# Side-chain choices in a minibinder against a phosphopantetheine-containing protein

The starting design was an 89-residue helical minibinder, modelled against a phosphopantetheine-containing protein from Actinomycetes, or possibly one domain of it.

Target sequence: MTTEDVEKELLHYIREEFLWGDENNELTVTTPLLEWGIIDSLRTALLLTWARERYGVHVSPAEVNSRNFRNVRCIAALVTAEIDQHAGEEIVR

Starting design: SNRYDRLLEANGGDYRRLAASQIERLKSLLRAARDPDVKAFLRFLISAGQKAAAEYDRLIAAGRTREAEEFHYAVFNYIINMTVDLRNQ

Predicted starting complex, target first:
Amino acid sequence: MTTEDVEKELLHYIREEFLWGDENNELTVTTPLLEWGIIDSLRTALLLTWARERYGVHVSPAEVNSRNFRNVRCIAALVTAEIDQHAGEEIVR
Amino acid sequence: SNRYDRLLEANGGDYRRLAASQIERLKSLLRAARDPDVKAFLRFLISAGQKAAAEYDRLIAAGRTREAEEFHYAVFNYIINMTVDLRNQ
């Protein structure tokens, strides 16, 4: 699963869950989510819960910060890095 | 059975009581914390918990009980697990 695939899924999630499915909004991978108030602490926790269920990733406390959650591009990079790190662990059976 | 389910049962199935207890625990951890990154994370969790508790009340008042319970689980299960992770560090 590529970073671009994760970006698309995150954009879809945010549109559906936080923006009421508005297809005409100008949400992009660089839209400043925190600065524009699209996400806050509650929505970040919801997004992290969804990402764990969707991708099996665990985002550590140190990685939950305004830099990593600035926009979809940053969140997708974080999620993709965690997927790649855990892929080897899940293959061992 | 997970920690959320056990804590909910210990609180008599009372979602509001569970939420209040977890928020108070987080505030206690924040008062004791020294690492700025840990403090920032605890503030994040407290804010999320307080907002989730308020949203639960709104959903219950709107008659959306199942949605309120799923929402409460999504946020407080996360908070509970992250609190455990912080203690194990």
């Amino acid at each position: 699963m590529t970073t671009e695939d994760v970006e698309k899924e995150l954009l879809h999630y945010i549109r559906e869950e936080f923006l009421w499915g508005d297809e005409n909004n100008e949400l992009t991978v660089t839209t400043p989510l925190l600065e524009w108030g699209i996400i806050d602490s509650l929505r970040t926790a919801l997004l992290l819960t969804w990402a764990r269920e969707r991708y099996g990733v665990h985002v550590s406390p140190a990685e939950v910060n305004s830099r990593n959650f600035r926009n979809v591009r940053c969140i997708a990079a974080l999620v993709t890095a965690e997927i790649d790190q855990h892929a080897g662990e899940e293959i061992v059976r | 059975s997970n920690r959320y389910d056990r804590l909910l049962e210990a609180n008599g199935g009372d979602y509001r009581r569970l939420a209040a207890s977890q928020i108070e625990r987080l505030k206690s951890l924040l008062r004791a914390a020294r690492d700025p990154d840990v403090k920032a994370f605890l503030r994040f969790l407290i804010s999320a918990g307080q907002k989730a508790a308020a949203e639960y009340d709104r959903l219950i008042a709107a008659g959306r009980t199942r949605e309120a319970e799923e929402f409460h689980y999504a946020v407080f299960n996360y908070i509970i697990n992250m609190t455990v992770d912080l203690r194990n560090q």

The binder lay with its third and fourth helices against a target helix and the neighbouring loops. From helix 3, Phe44, Ser47 and Ala48 gathered around target Ser41, Lys51 formed a salt bridge with target Asp40, and Phe41 rested on target Pro61 and Val64. From helix 4, Phe71, Val75 and Tyr78 covered the target's nonpolar Leu42, Ala45, Leu46 and Leu48, while Met82 and Leu86 met target Pro61.

All structures and effects here were computed by predicting complexes and comparing their interfaces, and none was measured. Each design was built on and compared with the best one so far, called the parent.

## Helix 3 at the target's Ser41

The first design combined alanine 48 to tyrosine, alanine 52 to isoleucine and aspartate 85 to threonine, and was predicted to bind far worse. In the parent, Ala48 sat against target Ser41 and shared a backbone hydrogen bond with it, whereas Ala52 and Asp85 only grazed the target. The variant could not be placed reliably. An aromatic ring may not have fitted where a methyl group had been, although the replacements could not be judged separately.

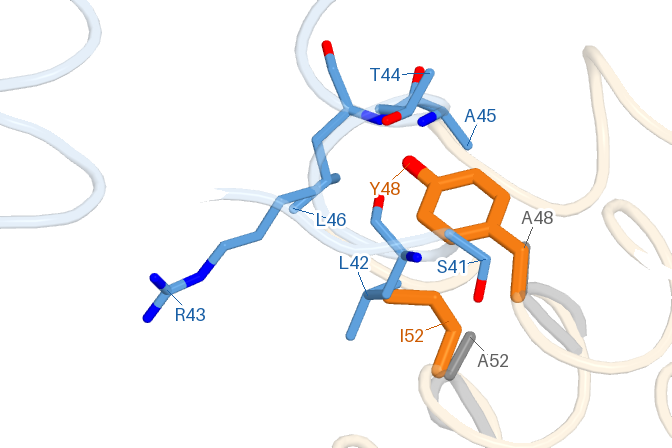
Alanine 48 to tyrosine and alanine 52 to isoleucine, overlaid on the parent's pose, with old side chains in gray, new ones in orange and target residues Ser41 to Leu46 in blue. Each close-up shows one of several predicted models, with close polar atoms joined by dashes; the text goes by what most predictions agree on, which may be fewer bonds.

With alanine 48 to methionine, phenylalanine 71 to lysine and asparagine 77 to threonine, the modelled interface deteriorated sharply. No dependable arrangement of the two chains emerged. Methionine is flexible but still needs much more room than alanine, and lysine brought a charge to where Phe71 had covered target Leu42 and Leu46. Either seemed a likelier cause than the loss of Asn77, which had only brushed target Arg52.

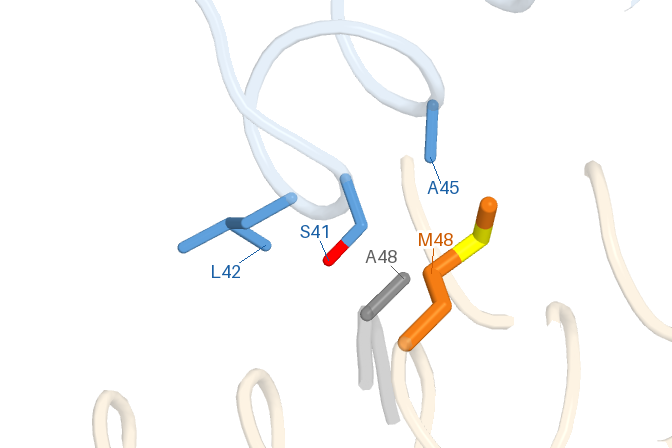
Alanine 48 to methionine, with target Ser41, Leu42 and Ala45.

Pairing alanine 48 to glutamine with alanine 74 to glutamate was predicted to be severely damaging. Both alanines had been close enough for backbone hydrogen bonds, to target Ser41 and Thr49 respectively. Longer polar side chains may have been hard to bury there, but the variant's position was too uncertain to show this.

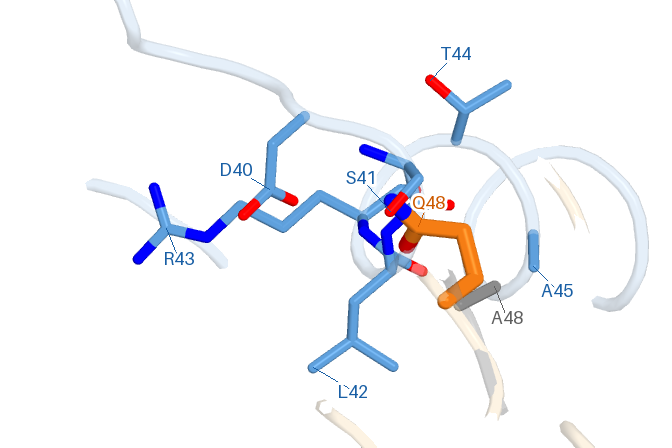
Alanine 48 to glutamine, overlaid on the parent's pose beside target residues Asp40 to Ala45.

A design carrying alanine 48 to valine, lysine 51 to histidine and leucine 86 to proline was predicted to bind much worse. It yielded no trustworthy complex, and each replacement had a plausible cost. Valine branches next to the backbone and could have crowded target Ser41. Histidine, shorter than lysine and mostly neutral, is a poor salt-bridge partner for target Asp40. Proline tends to disrupt helices, and here it displaced a leucine that had leaned on target Pro61. The starting design remained the parent.

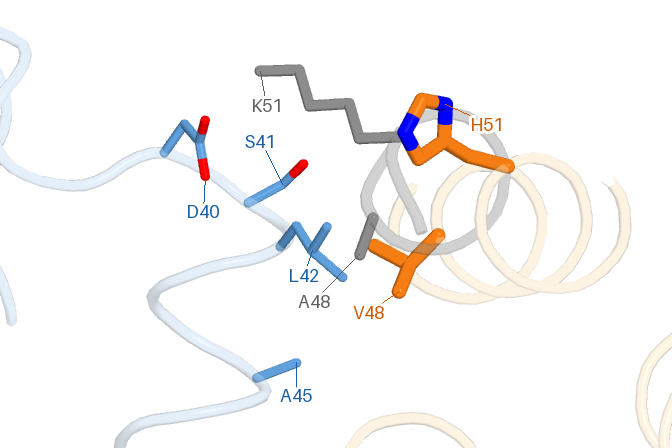
Alanine 48 to valine and lysine 51 to histidine, with target Asp40, Ser41, Leu42 and Ala45.

## Along helix 4

Alanine 74 to lysine, made alone, was predicted to be highly advantageous. The backbone hydrogen bond to target Thr49 persisted, and the new side chain also lay against target Leu46 and Thr49. No salt bridge appeared, so the gain probably came from lysine's long hydrocarbon stem, which can cover nonpolar surface while its charged tip stays in water. This design became the parent.

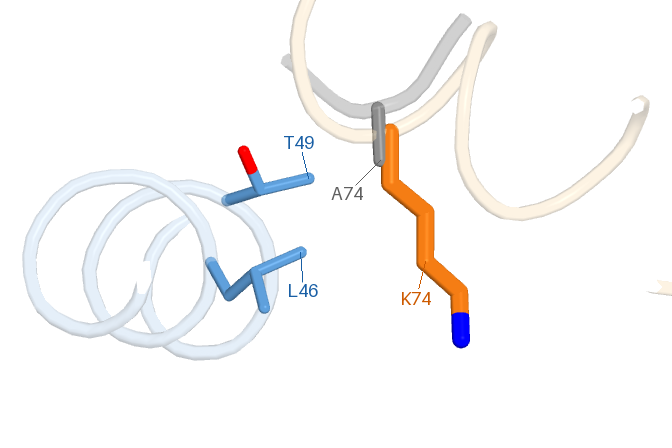
Alanine 74 to lysine, with target Leu46 and Thr49.

Changing methionine 82 to tyrosine made the modelled interface deteriorate greatly. Met82 had fitted against target His58 and Pro61, and with tyrosine the binder no longer had a well-defined placement. A rigid ring was probably less able than a flexible chain to follow this surface. The parent kept its methionine.

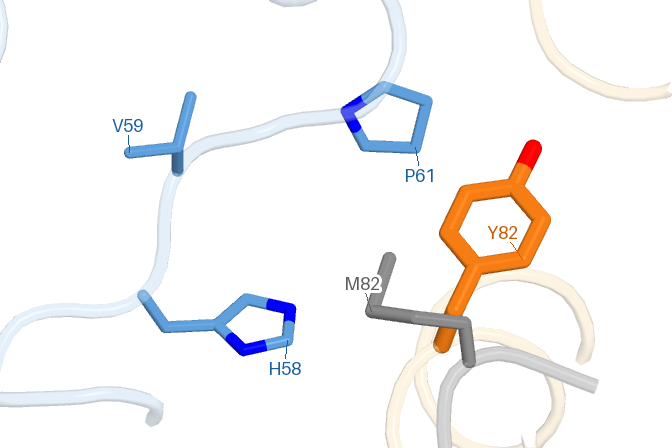
Methionine 82 to tyrosine, with target His58, Val59 and Pro61.

The next design joined alanine 52 to glycine with phenylalanine 71 to leucine and was predicted to bind better. Position 52 skimmed target Leu42 before and after, while Leu71 kept the contact with target Leu46 and gave up the one with Leu42. These contacts did not explain the gain, and neither replacement could be credited alone. Both were carried forward.

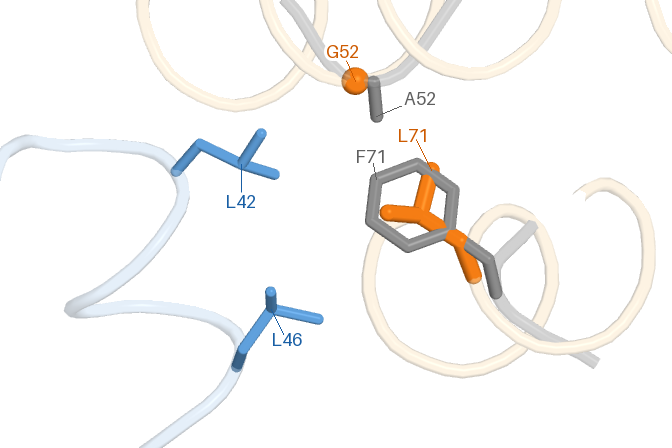
Phenylalanine 71 to leucine and alanine 52 to glycine, with target Leu42 and Leu46.

Aspartate 85 to arginine was predicted to be damaging. Where aspartate had hardly reached target His58, arginine pressed against it and formed a hydrogen bond. However, binder Met82 lost its contacts with target His58 and Pro61. The new interaction apparently cost more in neighbouring packing than it returned, and the replacement was dropped.

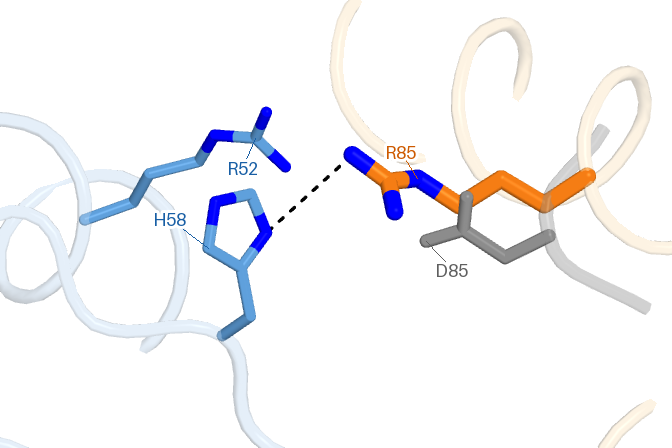
Aspartate 85 to arginine, with target Arg52 and His58.

When tyrosine 73 to histidine, tyrosine 78 to tryptophan and arginine 87 to leucine were made together, the modelled interface improved. Only position 78 touched the target consistently, with either ring lying on target Ala45 and Leu48. The broader tryptophan may have covered that patch more fully, though it was never tested alone. Elsewhere, binder Asp85 settled against target Pro61, while binder Phe44, Val75 and Met82 lost contact with target Ala45, Leu46 and His58, respectively. All three replacements passed into the new parent.

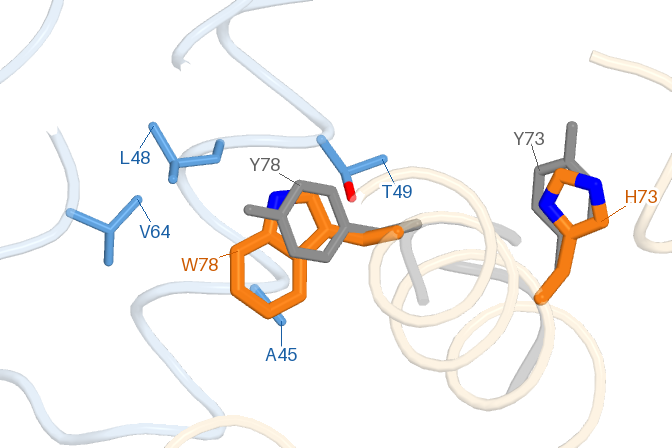
Tyrosine 78 to tryptophan and tyrosine 73 to histidine, with target Ala45, Leu48, Thr49 and Val64.

Asparagine 2 to valine, asparagine 77 to aspartate and aspartate 85 to glutamate were together predicted to be tolerated, with no clear gain. Position 2 stayed out of the interface, but Asp77 formed a salt bridge with target Arg52. Glu85 kept the hydrogen bond to target His58 and extended its packing from Pro61 to His58 and Ser60, and binder Val75 regained target Leu46. Charged groups must shed water to pair up, which may have offset the added contacts. The parent was retained.

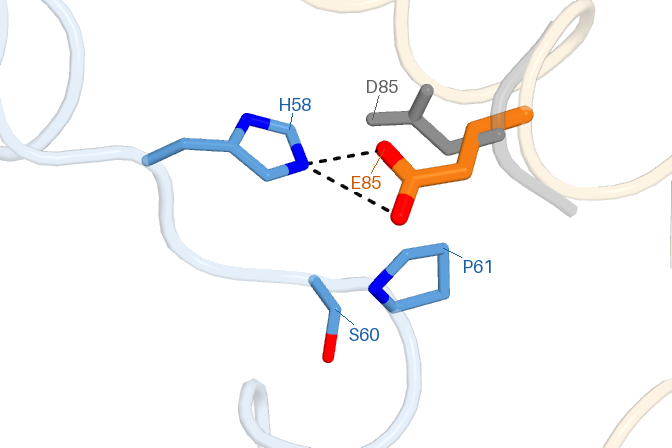
Aspartate 85 to glutamate, with target His58, Ser60 and Pro61.

## Across helices 3 and 4

On its own, alanine 48 to tyrosine gave a design predicted to bind far worse. The parent's close fit at target Ser41 gave way to a complex that could not be modelled with confidence. This isolated what the first design could not: tyrosine here was enough to do the damage, most likely through lack of space.

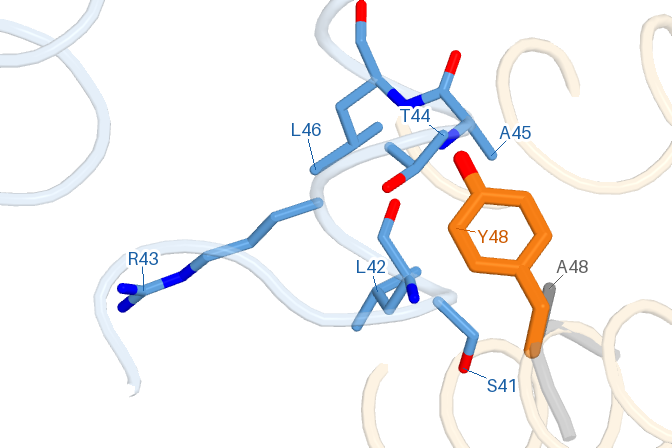
Alanine 48 to tyrosine, overlaid on the parent's pose beside target residues Ser41 to Leu46.

Valine 38 to threonine, serine 47 to aspartate and leucine 71 to phenylalanine left the modelled interface about as good as before. Position 38 made no lasting contact, and Asp47 preserved the hydrogen bond to target Ser41 while also resting against it. Phe71 reached target Leu42 and Leu46, whereas Leu71 had no consistent contact in this parent. The extra packing brought no net benefit, and none of these replacements was kept.

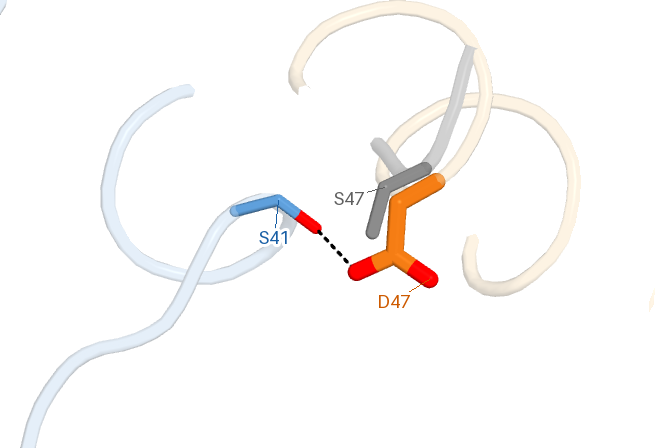
Serine 47 to aspartate, with target Ser41.

Glutamate 55 to phenylalanine was predicted to be neutral. Both side chains only brushed target Leu42, so the position was probably too peripheral for a hydrophobic ring to bury much surface. The parent stayed as it was.

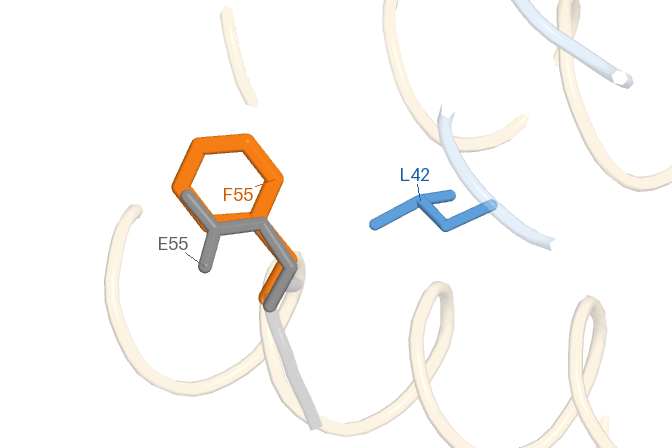
Glutamate 55 to phenylalanine, with target Leu42.

The design with lysine 51 to serine and asparagine 81 to aspartate was predicted to bind about as well as the parent. Ser51 still touched target Leu42 but lacked the salt bridge to target Asp40, while Asp81 made a new one to target Arg52. The loss and gain may have cancelled, or neither bridge may have mattered much. The pair was not carried forward.

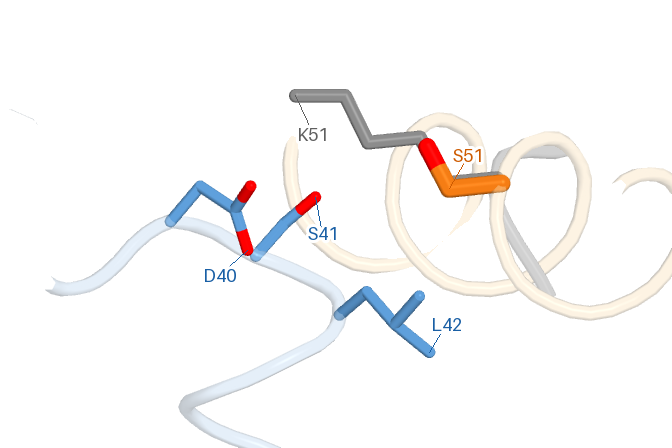
Lysine 51 to serine, with target Asp40, Ser41 and Leu42.

Phenylalanine 41 to leucine was predicted to be tolerated, without advantage. Leucine met target Pro61 and Val64 as the ring had, and binder Met82 picked up a contact with target Val64. This suggested that the site needed nonpolar bulk more than aromatic character. The parent kept Phe41.

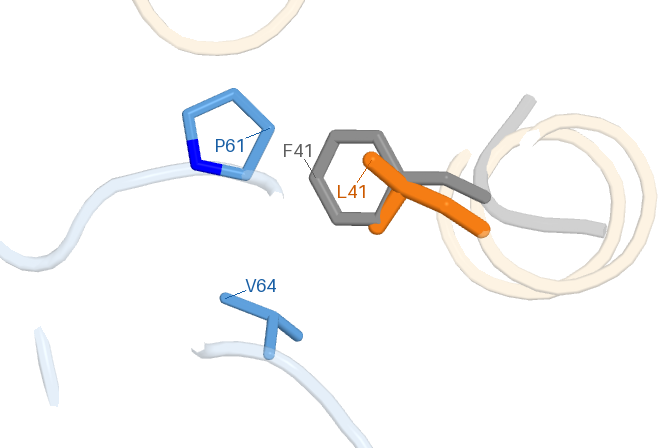
Phenylalanine 41 to leucine, with target Pro61 and Val64.

With alanine 48 to isoleucine and lysine 74 to leucine, the modelled interface deteriorated severely. The binder found no convincing position, and the parent stood. Leucine may not have reproduced the fit of Lys74 on target Leu46 and Thr49, but crowding at target Ser41 would agree with every other design that enlarged residue 48.

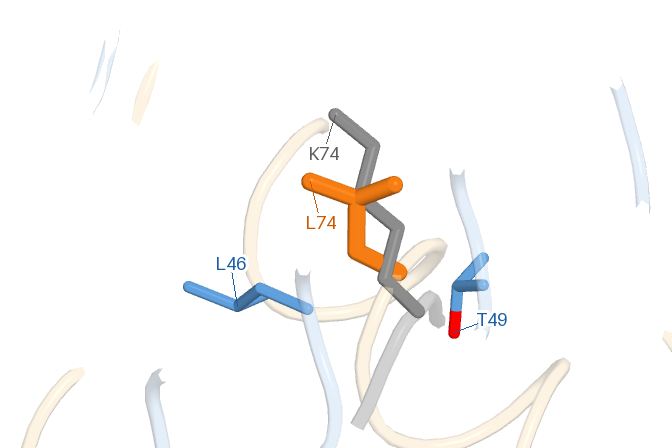
Lysine 74 to leucine, with target Leu46 and Thr49.

## The interface as a whole

The best design overall was predicted to bind far better than the start. It carried alanine 52 to glycine, phenylalanine 71 to leucine, tyrosine 73 to histidine, alanine 74 to lysine, tyrosine 78 to tryptophan and arginine 87 to leucine.

Final design: SNRYDRLLEANGGDYRRLAASQIERLKSLLRAARDPDVKAFLRFLISAGQKGAAEYDRLIAAGRTREAEELHHKVFNWIINMTVDLLNQ

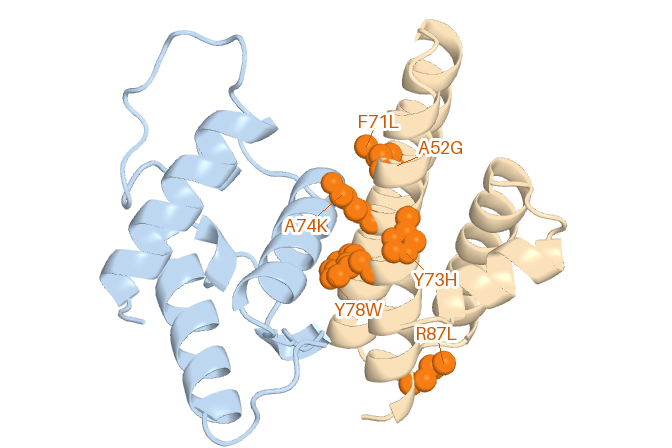
The whole final complex, with the target in pale blue, the binder in pale orange and side chains that differ from the start as orange spheres.

On binder helix 3, the predictions favored a small alanine at 48 against target Ser41, supported by the ring of Phe44 and a hydrogen-bonding serine or aspartate at 47. Either phenylalanine or leucine at 41 served to cover target Pro61 and Val64. On helix 4, they favored a long lysine at 74 across target Leu46 and Thr49, a large aromatic at 78 over target Ala45 and Leu48, and aliphatic side chains at 75, 82 and 86 against target Leu42 and Pro61.

Designs with added salt bridges to target Arg52, or with a peripheral ring at binder position 55, offered no clear predicted gain. The binder changes to avoid were tyrosine in place of the flexible Met82, arginine at 85 and, most consistently, a side chain larger than alanine at 48.